# Editing a nanobody against phosphoribosyl-ATP diphosphatase

The target, phosphoribosyl-ATP diphosphatase: MTNFEKVGLFMKTFGQEVKTSTGLSTDKINSLRISLINEELEELKKAISENNIVEVADALTDILYVVYGAGHAFGIDLDKCFKEVQDSNMSKLGEDGKPIYNEHGKVMKGPKYFKPDLSKFLK

The starting nanobody: QLQLVESGGGLVQAGGSLRLSCTASGSAYRMGWFRQGPGKEREFVAYIYTPTGSTYYADSVKGRFTISRDNAKNTLYLQMNSLKSEDTAVYYCAAAVEKFFGFDVWGKGTRVTVSS

The predicted pose of the binder on its target:
């Protein structure tokens, strides 16, 4: 099971709605999903300010957990979306499989670059 | 078994102030206030995320209401200023006990009536 699938299992087990079609949910659920992400971001900020690397790791993991939770709440397959974004990011490479940089050290888009298209995974 | 007991409701004239209290029997990740006006659905008012102390408000109450918590007394407060007739409602203390869950513990409510 992927991490996205594990979060889906948690939500089903504890009676939280996992949508099978893509779409926003009720205002209550949409607000909950925003709140969960905001709260974990605040925990990360606090952990960094306290120089507490264990709490940084915990907060980062919880951010992943609640982001995947939002994906399930909206019926968005984040495993497929992540692969598309990753493939798009890696398509910046040159034909030799190496990064291309301009004179200022900025990464350029190689000749095979393509923009991610997430709409094909949303149903 | 977290329990929440509200107090401080009453009759107040528009433009007045009122302070609600909620005594909790234990800890929760979120503590907040909701309200239900006559013939309306329950709506969010404000909450505190307890691990960080961060506060959140509904747009309709921003600048007029202040949520706070007294850790020593395990008590949540809602200071309501510049009250309007639209603020007339039963006010509920609520908590989310576990991480990653919505509000799942509710008090019985305290009635606030704002007369013009």
């Amino acid at each position: 099971m992927t991490n996205f699938e594990k979060v889906g299992l948690f939500m089903k087990t504890f009676g939280q709605e996992v949508k099978t079609s893509t779409g926003l949910s009720t205002d209550k659920i949409n607000s909950l999903r925003i709140s969960l992400i905001n709260e974990e971001l605040e925990e990360l900020k606090k952990a960094i300010s306290e120089n507490n690397i264990v709490e940084v790791a915990d907060a980062l993991t919880d951010i992943l957990y609640v982001v995947y939770g939002a994906g399930h709440a909206f019926g968005i397959d984040l495993d497929k979306c992540f692969k598309e974004v990753q493939d798009s990011n890696m398509s910046k490479l040159g034909e030799d499989g190496k990064p291309i940089y301009n004179e200022h050290g900025k990464v350029m888009k190689g000749p095979k670059y393509f923009k991610p298209d997430l709409s094909k995974f949303l149903k | 078994q977290l329990q929440l007991v509200e107090s401080g409701g009453g009759l107040v004239q528009a433009g007045g102030s009122l302070r609600l209290s909620c005594t909790a029997s234990g800890s929760a990740y979120r503590m907040g206030w909701f309200r239900q006006g006559p013939g309306k659905e329950r709506e969010f008012v404000a909450y505190i995320y307890t691990p960080t102390g961060s506060t959140y408000y509904a747009d309709s109450v921003k600048g007029r209401f202040t949520i706070s918590r007294d850790n020593a007394k395990n008590t949540l407060y809602l200071q309501m200023n510049s009250l309007k007739s639209e603020d007339t409602a039963v006010y509920y203390c609520a908590a989310a006990v576990e991480k990653f869950f919505g509000f799942d513990v509710w008090g019985k409510g305290t009635r606030v009536t704002v007369s013009s």

The site was mostly helical and rich in acidic residues, including the target's E39, E40, E42, E43, D58 and D62. Beside them lay a hydrophobic patch formed by F10, F14, Y65 and V66.

All structures and effects on binding described here were computed, not measured. Each variant was made from the best design so far, called the baseline, and compared with it. Edits always refer to the binder, and numbering runs sequentially along each chain rather than following an antibody scheme.

## 1. R30S

After R30S, the binder showed a large loss in predicted affinity. The arginine had rested against the target's E39 and formed a salt bridge with it. With serine, which is short and uncharged, the binder could not be placed reliably, suggesting that this pairing was an anchor.

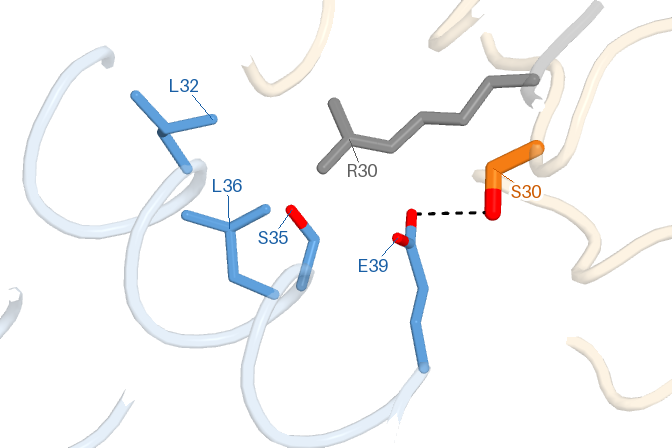
R30S near the target's L32, S35, L36 and E39, with the old side chain gray, the new one orange and target residues blue. Only one of the repeated predictions is pictured each time, with dashes for its possible hydrogen bonds; the text goes by what most predictions agree on, which may be fewer bonds.

## 2. P51Q

P51Q fell far short of the baseline in predicted binding. Proline had only grazed the target's E43 and K46, yet the variant had no dependable binding position. Such light contacts do not explain the loss, though glutamine may have crowded the site or altered the loop.

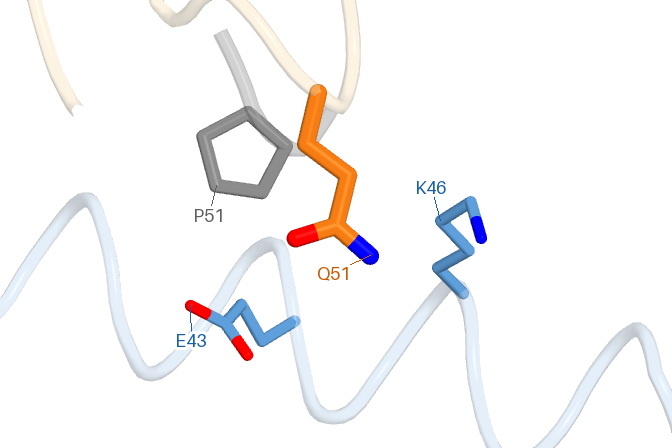
P51Q beside the target's E43 and K46, with the variant laid onto the earlier design's pose.

## 3. Y47S

When Y47S was introduced, the modelled complex was much weaker. Tyrosine had donated a hydrogen bond to the target's E39, and no convincing arrangement emerged with serine. Serine also carries a hydroxyl, but probably could not reach as far or replace the ring's bulk.

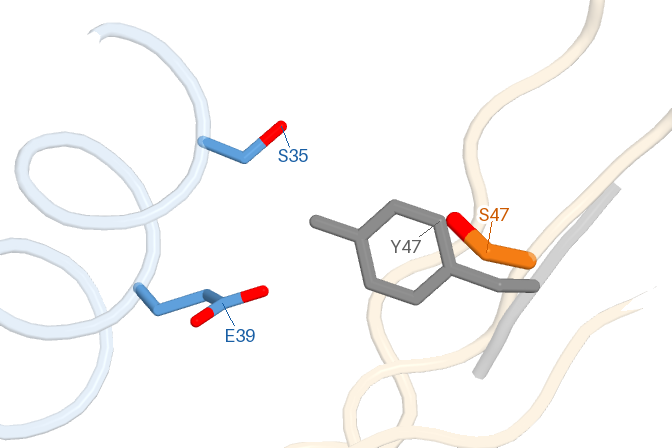
Y47S with the target's S35 and E39.

## 4. E98H

E98H brought a gain in predicted affinity and became part of the baseline. Neither side chain made a lasting contact with the target, so contacts offer no explanation. Removing a negative charge may have eased repulsion from the acidic site.

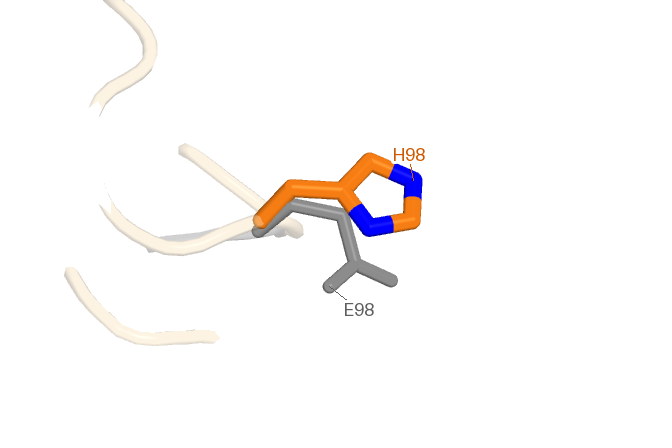
E98H, with no target residue close enough to be drawn.

## 5. Y49W

Y49W underperformed the baseline in predicted binding and was dropped. Like tyrosine, tryptophan lay against the target's E39 and E43 and hydrogen-bonded to E43. The unchanged contacts leave the loss unexplained, although the larger ring may have fitted less comfortably.

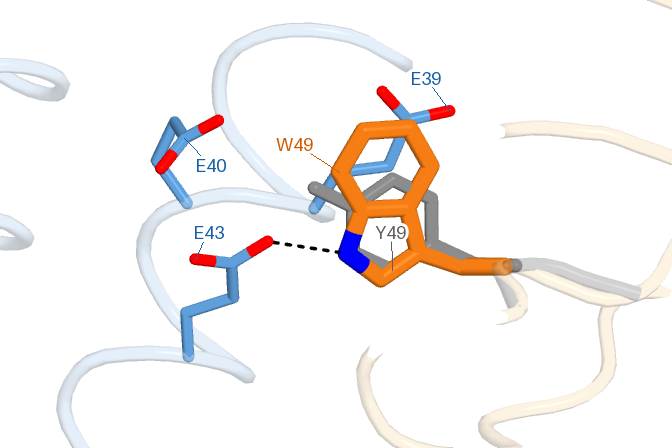
Y49W with the target's E39, E40 and E43.

## 6. Y47H+Y49I+K99E+G102P

With Y47H+Y49I+K99E+G102P, the predicted complex was far weaker, and its geometry was uncertain. Previously, the binder's Y47 and Y49 had hydrogen-bonded to the target's E39 and E43 respectively, while the glycine had brushed its L32. The lysine had formed salt bridges with the target's E40, E43 and D62. Reversing that charge is a plausible cause, but no variant tested it alone.

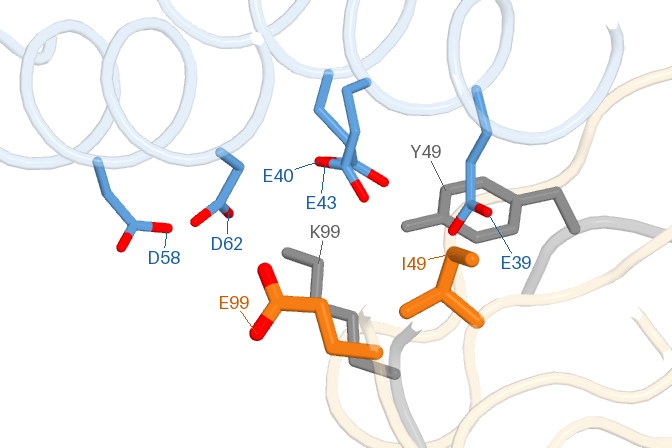
K99E and Y49I among the target's E39, E40, E43, D58 and D62.

## 7. F101L

After F101L, the binder lost predicted affinity relative to the baseline. Leucine kept the contacts with the target's F10 and F14 and added Q16, while the binder's F100 also reached F10. Those additions did not compensate, suggesting that the target's aromatic rings favored another ring over a smaller, branched side chain.

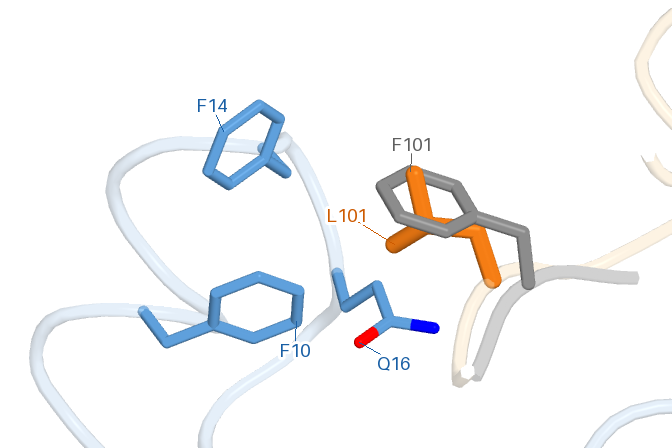
F101L beside the target's F10, F14 and Q16.

## 8. Y29R

Y29R roughly matched the baseline in predicted binding and was not adopted. Tyrosine had made no stable contact, whereas arginine formed a salt bridge with the target's E43. Some packing was gained elsewhere, but the binder's K99 lost its bridges to the target's E40 and E43, so the changes may have cancelled out.

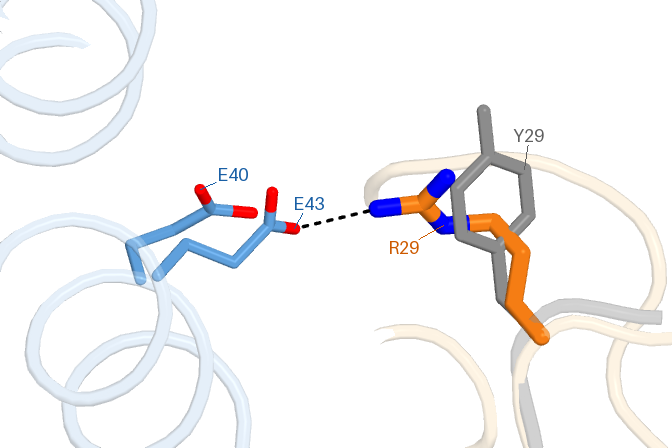
Y29R with the target's E40 and E43.

## 9. F100M

When F100M was introduced, the modelled complex was weaker. Methionine preserved the backbone hydrogen bond to the target's Q16 and the packing against Y65 and V66, but no longer touched D62. The binder's F101 also lost contact with the target's F10. Although other contacts appeared nearby, a flexible chain seemed to fill this space less well than a ring.

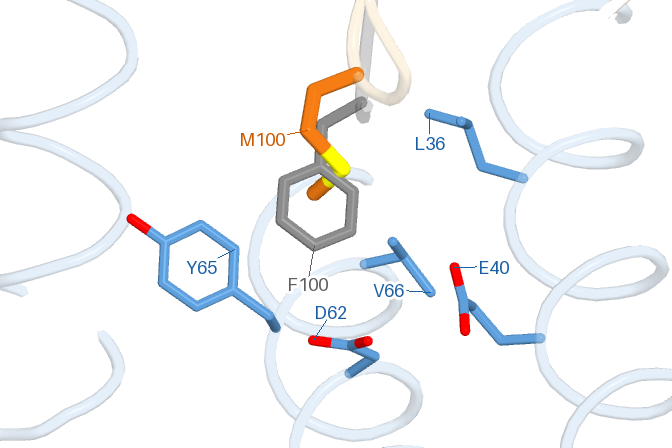
F100M among the target's L36, E40, D62, Y65 and V66.

## 10. R30H

R30H caused a large drop in predicted affinity. Arginine had paired with the target's E39, but histidine, like serine before it, left no trustworthy pose. Histidine is shorter and mostly neutral, so the position probably needed arginine's reach, its charge or both.

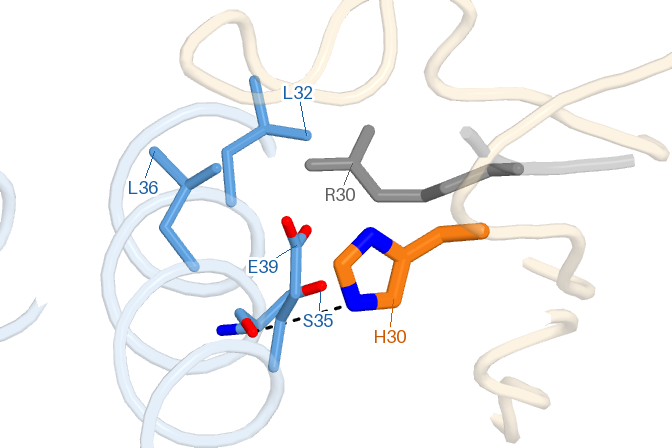
R30H near the target's L32, S35, L36 and E39.

## 11. Y29R+P51A+S54N+F100Y

Y29R+P51A+S54N+F100Y outperformed the baseline in predicted binding, and all four edits were carried forward alongside E98H. Unlike the tyrosine it replaced, the binder's R29 formed salt bridges with the target's E39 and E40. Alanine settled against the target's E42, E43 and K46, where proline had made only glancing contact. Asparagine hydrogen-bonded to the target's E42, which serine had hardly reached.

The binder's Y100 kept phenylalanine's contacts, touched the target's F10 and added a hydrogen bond to D62. Meanwhile, the binder's Y47 and Y49 lost their hydrogen bonds to the target's E39 and E43. No single edit can take the credit.

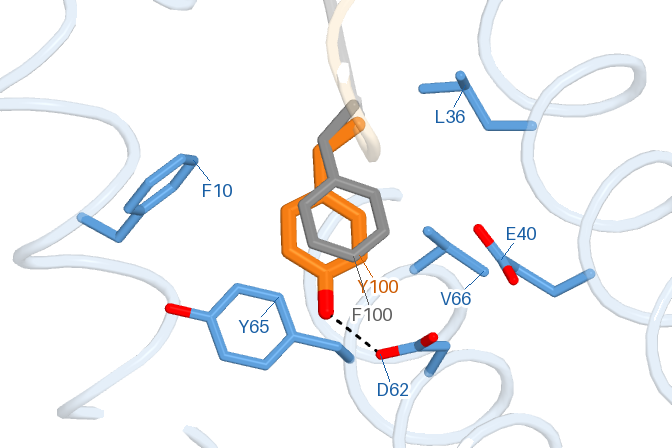
F100Y among the target's F10, L36, E40, D62, Y65 and V66.

## 12. G102M

With G102M, the predicted complex was much weaker. Glycine had skimmed the target's L32 and L36, while methionine pressed against both and R33. The binder shifted, and its R29 lost the salt bridge to the target's E39. The added bulk appeared to win local contact at the expense of the wider fit.

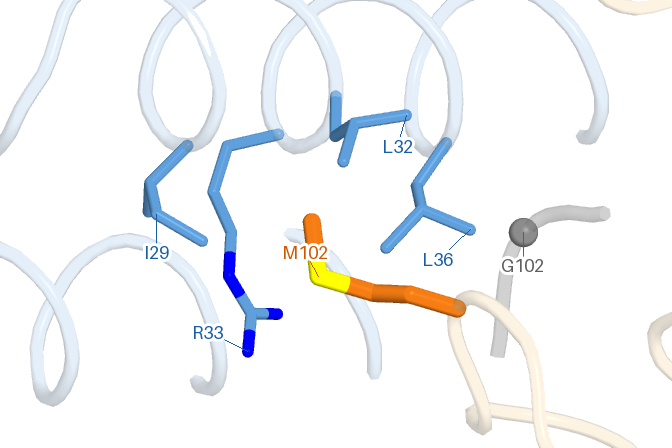
G102M beside the target's I29, L32, R33 and L36.

## 13. A28G+A51F+T52S+G102E

After A28G+A51F+T52S+G102E, predicted affinity fell far below the baseline. Binder position 28 had no steady contact before or after. Phenylalanine lost alanine's packing against the target's E42, and serine lost threonine's hydrogen bond to it. Glutamate leaned on the target's L32, bringing negative charge toward an acidic site. A looser hold on E42 or the replacement of glycine could have contributed, but the effects cannot be separated.

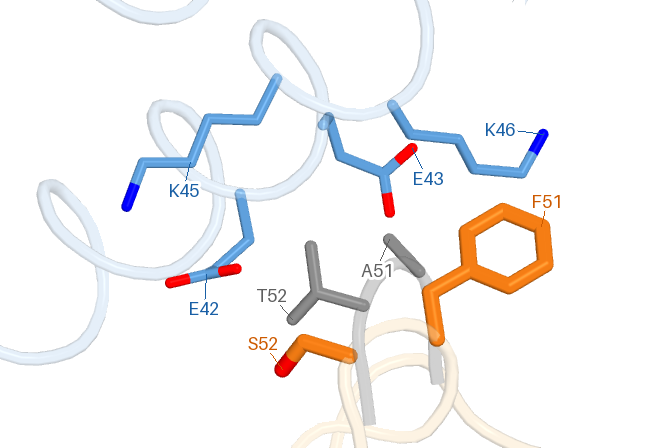
A51F and T52S with the target's E42, E43, K45 and K46.

## 14. K99R

K99R stood about level with the baseline in predicted binding, so lysine stayed. By this stage the lysine was bridging to the target's D58 and D62, and arginine did the same. Positive charge seemed to matter more than which side chain supplied it.

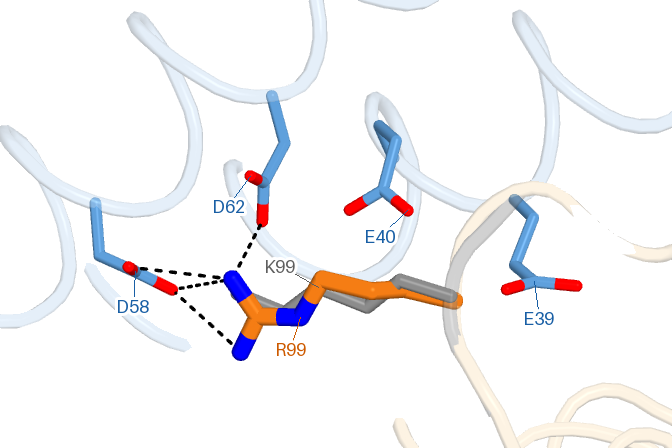
K99R among the target's E39, E40, D58 and D62.

## 15. H98R

When H98R was introduced, the modelled complex was tighter, and this variant became the baseline. Neither residue held a steady contact with the target, and the binder's A51 even lost contact with the target's E42. The improvement from glutamate through histidine to arginine suggests longer-range attraction to the acidic surface.

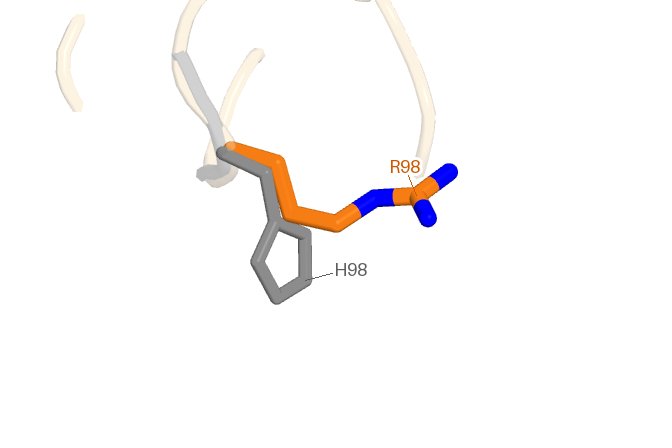
H98R, with no target residue near enough to be drawn.

## 16. F101E

F101E produced a large loss in predicted affinity. Phenylalanine had nestled against the target's F10 and F14, while glutamate left both and only brushed Q16, L32 and L36. A carboxylate is costly to bury, which probably made it a poor partner for this hydrophobic patch.

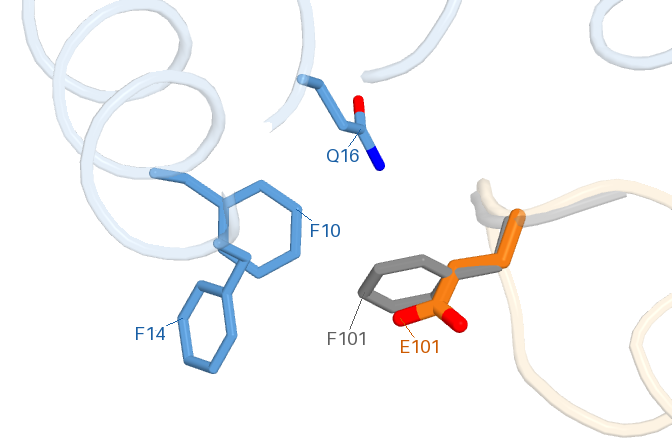
F101E beside the target's F10, F14 and Q16.

## The final design

The best design was variant 15: QLQLVESGGGLVQAGGSLRLSCTASGSARRMGWFRQGPGKEREFVAYIYTATGNTYYADSVKGRFTISRDNAKNTLYLQMNSLKSEDTAVYYCAAAVRKYFGFDVWGKGTRVTVSS

It differed from the start by Y29R+P51A+S54N+E98R+F100Y and was predicted to bind far better, with moderate confidence in the modelled interface.

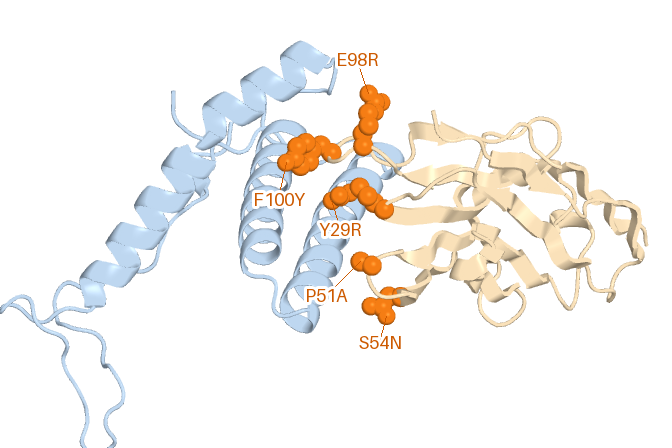
The final complex, with the target pale blue, the binder pale orange and side chains that differ from the start shown as orange spheres.

## What this target wants from a binder

The predictions favored positive charge facing the acidic helices. The binder's R30 paired with the target's E39, and either lysine or arginine at binder position 99 served the target's D58 and D62. Arginine at 98 helped without steady contact, while arginine at 29 joined the interface but gave no gain alone.

They also favored aromatic rings at binder positions 100 and 101, the first against the target's D62, Y65 and V66 and the second against its F10 and F14. Around the target's E42, the best design used Y49 and the hydrogen-bonding T52 and N54, with a small alanine at 51.

The changes to avoid, by these predictions, were shortening the binder's R30 or Y47, enlarging Y49, putting glutamine at 51, removing the rings at 100 or 101, and adding bulk at G102. Every variant that introduced a glutamate also fared far worse, though only F101E tested one alone.